# Design review: a minibinder against a DUF1795 domain-containing protein

The starting design is an 80-residue helical minibinder that lays its third helix across the sheet of a DUF1795 domain-containing protein from Pseudomonadota. All structures and outcomes here are computed predictions, not measurements.

Target sequence: MQYHIQEATFDLPEGSFIDRSVNVLVFGDPALPFSVVITRDYFDEGGSVEQLLREQVKALSTSGKQFKELEFGTTHLPLNAPAGAPSSGGAHNAAGAYVTYTKQGHPIHQKVVLAEMPGRRALVVTGTYAGLWKEEHVAHWASILHSLRLRA

Starting binder: SKEAAKRFLAAADGDIKRKEKAAGNMFKPAIKELKSLRRRFEKAADDGDEKKAAKLAEKVNNYGTRIIRLIIVFVVPVPN

In silico complex, binder last:
């Protein structure tokens, strides 16, 4: 099967690996960045986007001081739609959460979207800033989520 | 096979040690669950229940991946 990274593609034997790849994008001032981290997860048999995201929120709550869950729900991402098309709504294929916690004196504001992928896989997109998100952070986040498309 | 199970357990034990070191005091319930899955795999393999052992090995691998994600999303975004 062909495996894709940002710079290249290469072939791997089918079923030869577990994908633990991570993408980290850092925006703005490196001393106080808006960060987007892209990770992968896998569904248990019969699992849902809500269940899998609930497990992540619960796990974060065990380590984040003054942890608060501000939002949790499901949504639809336009993964199969043509690039640039608005989301039409439909069956919810993703779950999202907004949490805050204190880490090393910083008030962390973090949003997570967990989207269903083919093959019992999940794609997890996490945006983080040490403070209330600025308008540019909201715009970057929305742009990423609304332009996300499955690779042909 | 017994040899394959032994290799899997050795790899899982090494992976757990690395996660404990990377996580410090973080995510202890999740690490405890990973250890539990590893123990359940060992029992299934010892009992000769190959189907159960195979499912548990998959769960060990998937849960290990999840713990890496938790550590990264918690640690990476923090300013110095």
């Amino acid at each position: 099967m062909q495996y894709h990274i940002q710079e290249a593609t290469f072939d791997l034997p089918e079923g030869s690996f577990i994908d633990r790849s991570v993408n980290v994008l850092v925006f703005g001032d490196p001393a106080l960045p808006f960060s987007v981290v892209i990770t992968r997860d896998y569904f248990d048999e019969g699992g849902s986007v809500e269940q899998l995201l609930r497990e992540q929120v619960k796990a974060l709550s065990t380590s984040g001081k003054q942890f608060k869950e501000l939002e949790f729900g499901t949504t639809h991402l336009p993964l199969n739609a043509p690039a640039g098309a608005p989301s039409s709504g439909g069956a919810h294929n993703a779950a999202g959460a907004y949490v805050t916690y204190t880490k090393q004196g910083h008030p962390i504001h973090q949003k997570v979207v967990l989207a269903e992928m083919p093959g019992r896989r999940a794609l997890v997109v996490t945006g983080t800033y040490a403070g209330l998100w600025k308008e540019e952070h909201v715009a970057h986040w929305a742009s990423i989520l609304h332009s996300l498309r499955l690779r042909a | 096979s017994k040899e394959a199970a032994k290799r899997f357990l050795a790899a899982a034990d090494g992976d757990i040690k690395r996660k404990e070191k990377a996580a410090g005091n973080m995510f202890k319930p999740a690490i405890k669950e990973l250890k539990s899955l590893r123990r359940r795999f060992e029992k299934a393999a010892d009992d000769g229940d190959e189907k159960k052992a195979a499912k548990l090995a998959e769960k060990v691998n998937n849960y290990g991946t999840r713990i890496i994600r938790l550590i990264i999303v918690f640690v990476v975004p923090v300013p110095n």

On helix 3, binder Arg66 and Arg69 form salt bridges with target Asp41, while binder Ile72, Val73 and Phe74 make nonpolar contacts. Binder Phe27 and Pro29 rest against a target helix, and binder Asp15 pairs with target Arg20. Each trial mutates the incumbent, the best binder so far, and is compared with it.

## 1. Val75 to Ser

Binder Val75, at the end of helix 3, has no consistent contact with the target. Serine ranks better and is carried forward. It only grazes target Lys103, while elsewhere binder Asn62 gains a hydrogen bond to target Asp44 and binder Val73 loses one to target Gln110. The local contacts do not explain the gain.

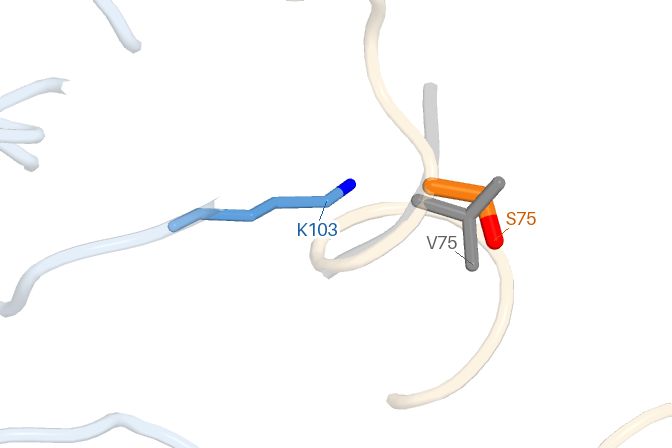
Val75 to Ser near target Lys103, with the old side chain gray, the new one orange and target residues blue. The close-ups each come from a single predicted structure, whose polar contacts are dashed; the text counts only contacts that most of the models share.

## 2. Phe27 to Thr

From the loop before helix 2, binder Phe27 lies against target Ala59, Leu60 and Ser63, with a backbone hydrogen bond to the last. Threonine brings a large predicted loss. The variant cannot be placed reliably, perhaps because a short, polar side chain cannot cover this largely nonpolar patch.

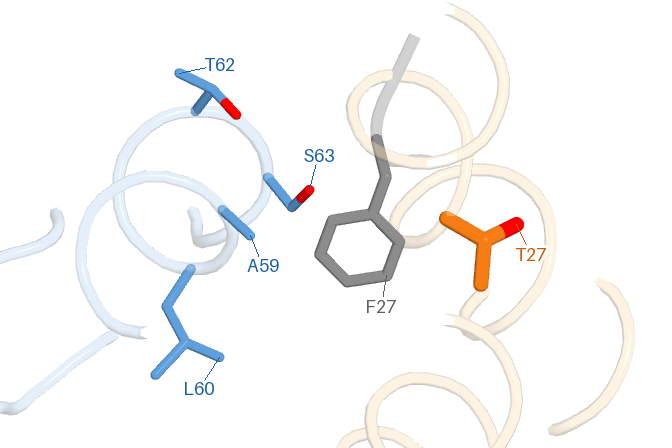
Phe27 to Thr beside target Ala59, Leu60, Thr62 and Ser63.

## 3. Gly64 to Ala

Binder Gly64, in helix 3, just brushes target Arg20. The alanine variant ranks lower, and its position on the target is uncertain. Alanine usually stabilizes a helix relative to glycine, so the cause is unclear.

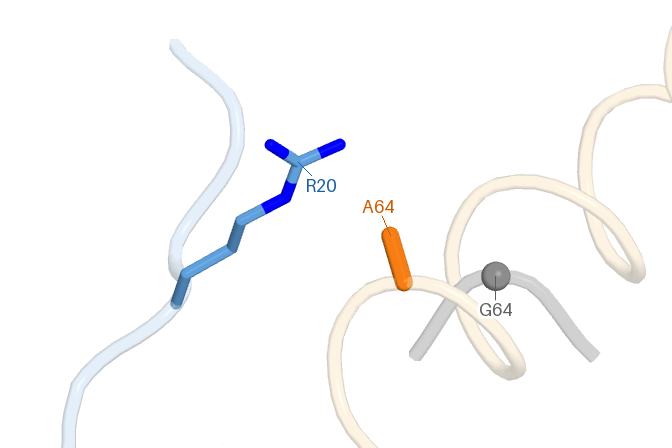
Binder Gly64 to Ala near target Arg20.

## 4. Ile72 to His

Binder Ile72, in helix 3, sits against target Val22. Histidine underperforms in silico. It still meets that valine, but its polar ring is probably a poorer partner than isoleucine for a hydrocarbon side chain.

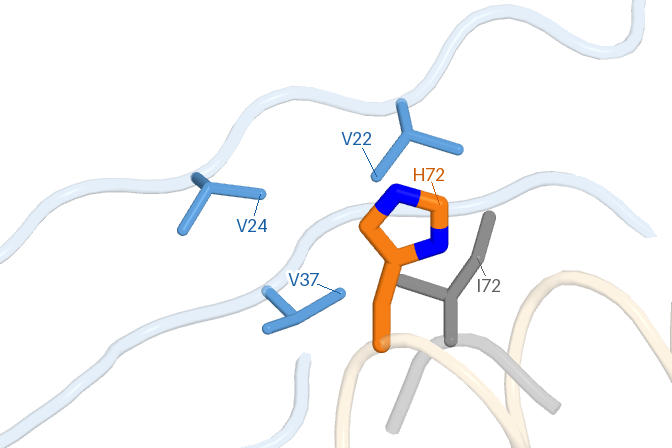
Ile72 to His with target Val22, Val24 and Val37.

## 5. Arg66 to Ala

Binder Arg66 reaches from helix 3 to form salt bridges with target Asp41 and Glu55, also touching target Leu52. With alanine, the design ranks far worse. No dependable binding mode emerges, plausibly because a methyl group offers neither the charge nor the reach this acidic patch calls for.

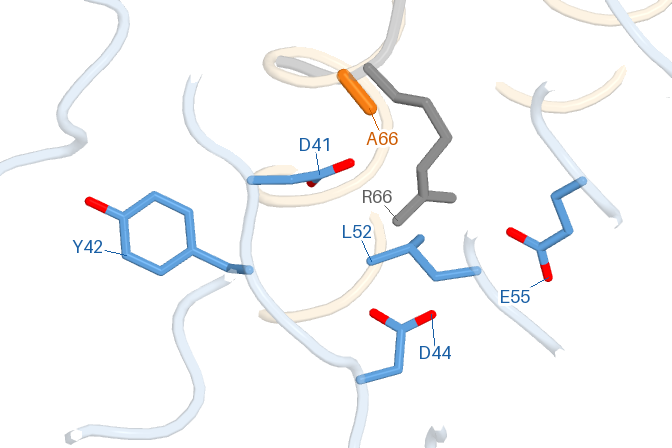
Arg66 to Ala, laid onto the earlier design's pose, with target Asp41, Leu52 and Glu55.

## 6. Pro29 to Ala

Binder Pro29, early in helix 2, contacts target Thr62. The predicted effect of alanine is strongly negative, leaving no trustworthy model of the complex. Proline's rigid backbone may help shape the preceding loop, which presents binder Phe27.

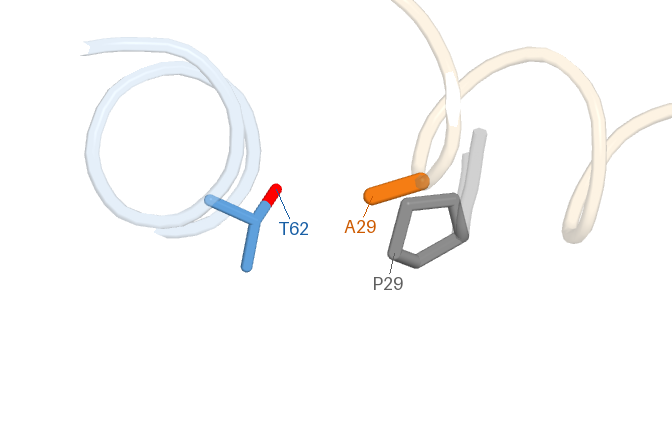
Pro29 to Ala beside target Thr62.

## 7. Ile68 to His

Binder Ile68, in helix 3, leans on target Arg20. Histidine ranks higher and joins the incumbent. It keeps the contact and adds a hydrogen bond to that arginine's backbone. This polar partner may explain why histidine suits this site better than binder position 72, one turn away.

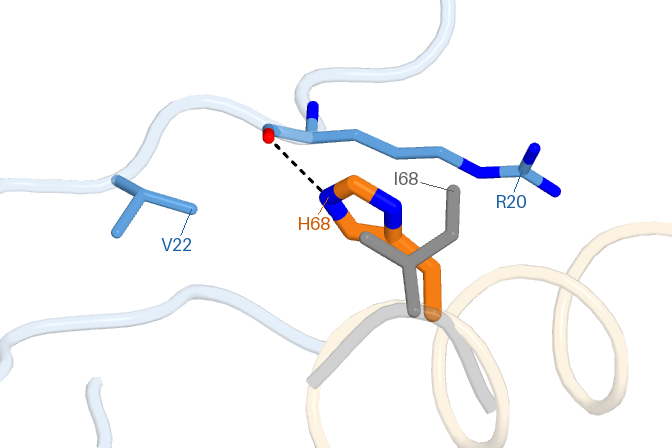
Ile68 to His with target Arg20 and Val22.

## 8. Pro77 to Ala

In the incumbent, Pro77 lies in the C-terminal tail without a lasting target contact. Alanine ranks about the same, so proline stays. The new residue touches target Tyr101 and Ile108, but the tail loses backbone hydrogen bonds to target Lys103 and His106, possibly an even trade.

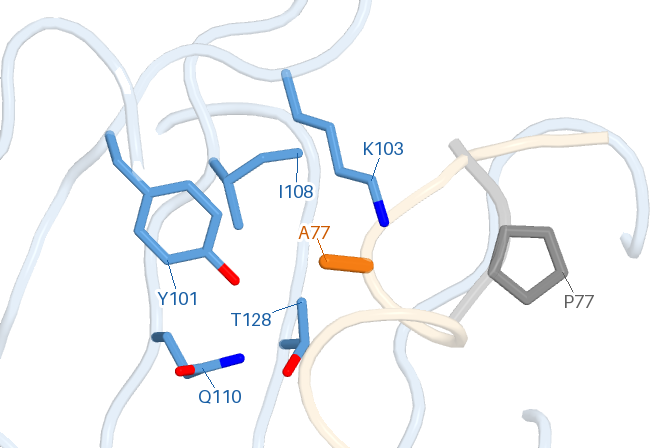
Pro77 to Ala, with the old binder laid onto the new pose, near target Tyr101, Lys103 and Ile108.

## 9. Phe27 to Leu

Binder Phe27 still covers Ala59, Leu60 and Ser63 on the target helix. Leucine ranks far lower and yields no reliable placement. Together with the threonine result, this suggests that hydrophobicity alone is insufficient and that the ring's size or flat shape matters.

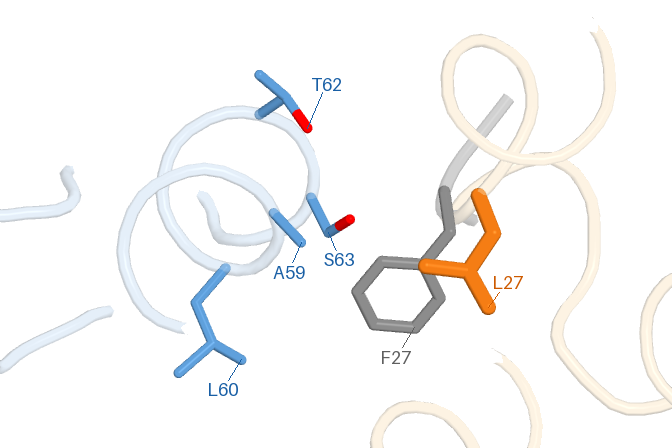
Phe27 to Leu beside target Ala59, Leu60, Thr62 and Ser63.

## 10. Met26 to Tyr

Binder Met26, in the same loop, rests on target Ser63. Tyrosine leaves the ranking essentially unchanged and is not kept. It meets the same serine, so the larger ring appears to find nothing extra to grip.

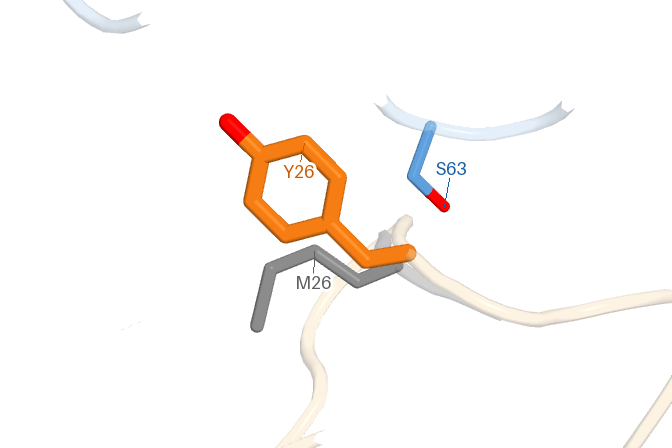
Met26 to Tyr beside target Ser63.

## 11. Asp15 to Lys

Binder Asp15, in helix 1, forms a salt bridge with target Arg20. Reversing the charge gives a large predicted loss. The lysine sits close to that arginine, so repulsion probably replaces attraction.

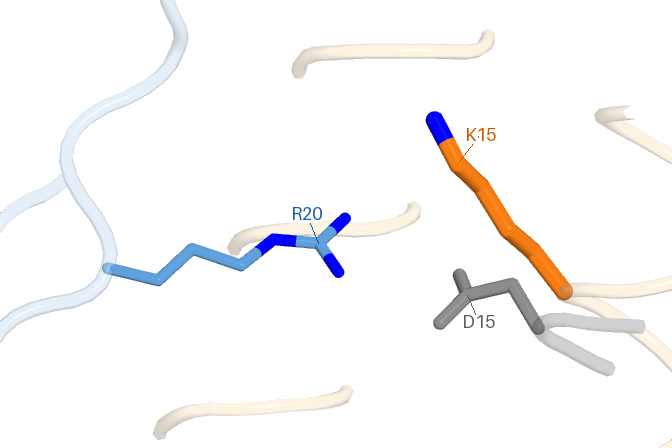
Asp15 to Lys near target Arg20.

## 12. Met26 to Asn and Ala30 to Gln

Binder Met26 contacts target Ser63, while binder Ala30, in helix 2, has no regular partner. The pair outperforms the incumbent in silico, and both mutations are kept. The asparagine retains the serine contact, and the glutamine reaches target Ala59 and hydrogen-bonds to target Thr62. That added reach is a plausible cause, but neither mutation is tested alone.

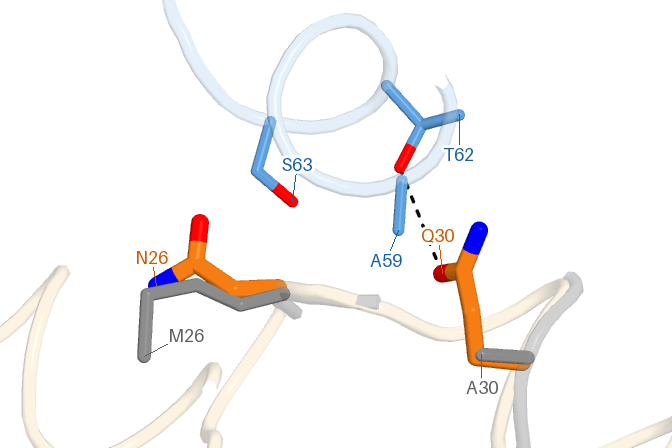
Met26 to Asn and Ala30 to Gln with target Ala59, Thr62 and Ser63.

## 13. Arg69 to Phe and Ser75 to Val

Binder Arg69, in helix 3, touches target Thr39 and Val124, pairs with target Asp41 and hydrogen-bonds to target Gln56. Binder Ser75 skims target Lys103. This combination ranks worse. Phenylalanine lies against target Arg20, Ser21, Thr39 and Arg40, while valine remains at the edge of the lysine. The ring may fit poorly, but undoing the first trial's mutation could also account for the loss.

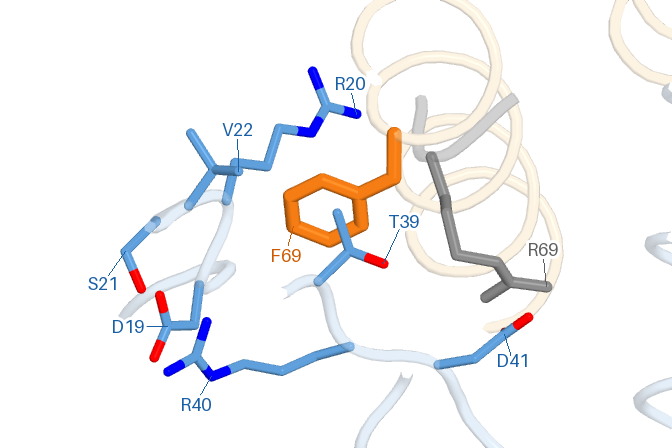
Arg69 to Phe with target Arg20, Ser21, Thr39, Arg40 and Asp41.

## 14. Val78 to Tyr

Binder Val78, in the tail, contacts target Gln104 and His106. The predicted effect is neutral, and valine stays. Tyrosine hydrogen-bonds to target His106 and, through the backbone, to target Lys103. Binder Val73 meanwhile loses its hold on target Val37 and Gln110, which may cancel any benefit.

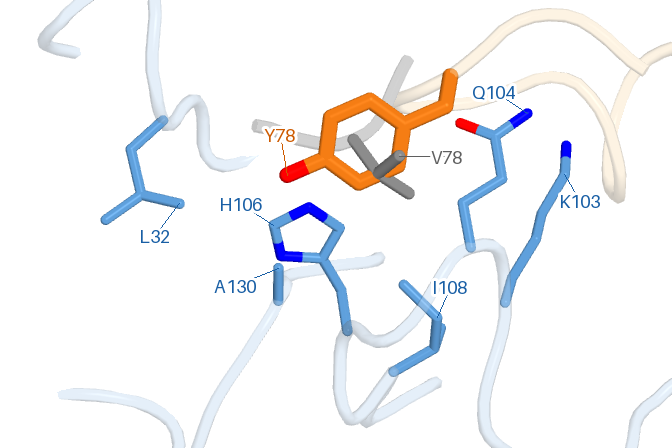
Val78 to Tyr with target Lys103, Gln104 and His106.

## 15. Arg66 to Val and Asn80 to Tyr

Binder Arg66 now forms salt bridges with target Asp41, Asp44 and Glu55, while the binder's terminal Asn80 has no settled contact. Together the mutations rank lower. Valine scarcely reaches target Asp41 and Leu52, and tyrosine finds no stable partner. The lost salt bridges are the likelier cause, given trial 5, though the two effects are not separated here.

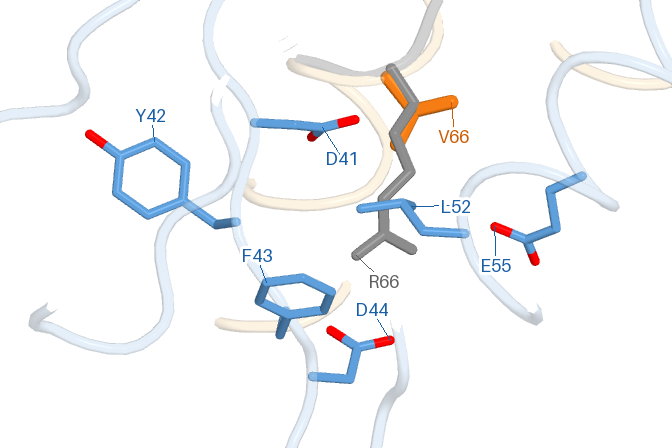
Arg66 to Val with target Asp41, Asp44, Leu52 and Glu55.

## 16. Arg69 to Asn

Binder Arg69 spans target Thr39, Asp41, Gln56 and Val124. Asparagine ranks about level and is not adopted. It touches target Thr39 and hydrogen-bonds to the backbone of target Arg40. The salt bridge from this position therefore appears dispensable.

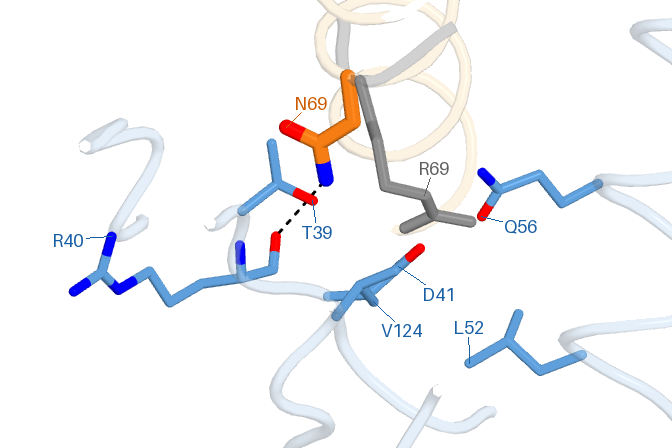
Arg69 to Asn with target Thr39, Arg40, Asp41 and Gln56.

## 17. Gly64 to Glu and Arg69 to Asn

Binder Gly64 lightly touches target Arg20, and binder Arg69 pairs with target Asp41. There is no clear predicted gain or loss, so the incumbent stands. Glutamate forms a salt bridge with target Arg20, and asparagine repeats its previous contacts. Since asparagine alone is also neutral, the new bridge seems to add little. Room for glutamate also argues against simple crowding in trial 3.

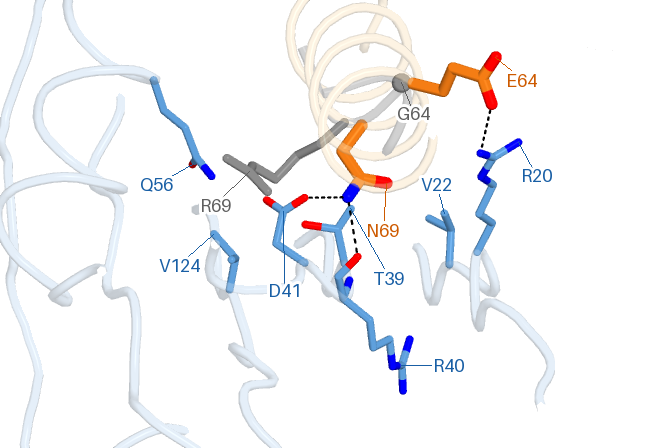
Binder Gly64 to Glu and Arg69 to Asn with target Arg20, Thr39, Arg40 and Asp41.

## 18. Arg69 to Gly

Binder Arg69 holds its salt bridge to target Asp41 and hydrogen bond to target Gln56. Glycine produces a predicted gain and is kept. It makes only glancing contact with target Thr39, but binder Thr65 now presses against target Arg40, and binder Arg66 against target Glu55. Removing the side chain may let these neighbors settle in a way that arginine, asparagine and phenylalanine do not.

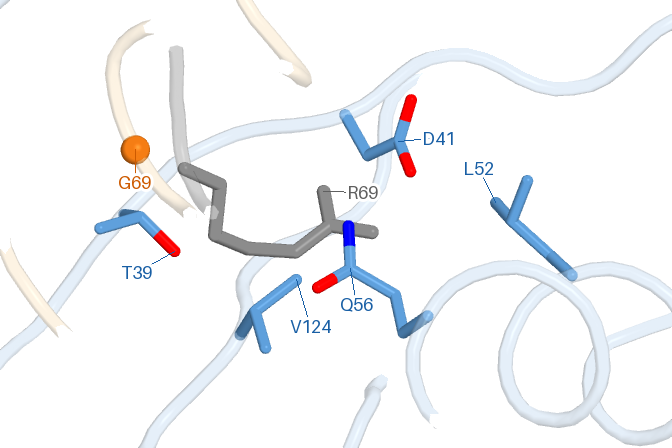
Arg69 to Gly with target Thr39, Asp41, Gln56 and Val124.

## The final design and what the target wants

The best design comes from trial 18 and carries Met26 to Asn, Ala30 to Gln, Ile68 to His, Arg69 to Gly and Val75 to Ser. It ranks far better than the start, and its interface is predicted with confidence.

Final binder: SKEAAKRFLAAADGDIKRKEKAAGNNFKPQIKELKSLRRRFEKAADDGDEKKAAKLAEKVNNYGTRIHGLIIVFSVPVPN

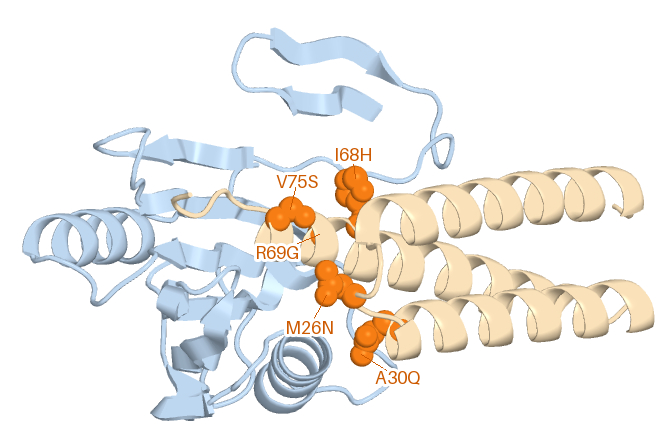
The final complex, with the target pale blue, the binder pale orange and side chains that differ from the start as orange spheres.

The predictions favor complementary charges at key sites: binder Asp15 opposite target Arg20, and binder Arg66 reaching target Asp41 and Glu55. Against the target helix, they favor the binder's aromatic Phe27 and rigid Pro29, with polar Asn26 and Gln30 supported as a pair.

Along binder helix 3, they favor a hydrogen-bonding histidine at 68, a nonpolar isoleucine at 72, glycine at 69 and serine at 75. Binder Leu70, Val73 and Phe74 add nonpolar contact but are untested, and single changes at tail positions 77 and 78 make little difference.

The binder changes to avoid, on these predictions, are a positive charge at 15, smaller nonaromatic residues at 27, alanine at 29 or 64, short uncharged side chains at 66 and histidine at 72. A salt bridge in a model is not enough to show that a residue is needed: binder Arg66 and Arg69 both make one, yet the predictions favor keeping the first and trimming the second to glycine.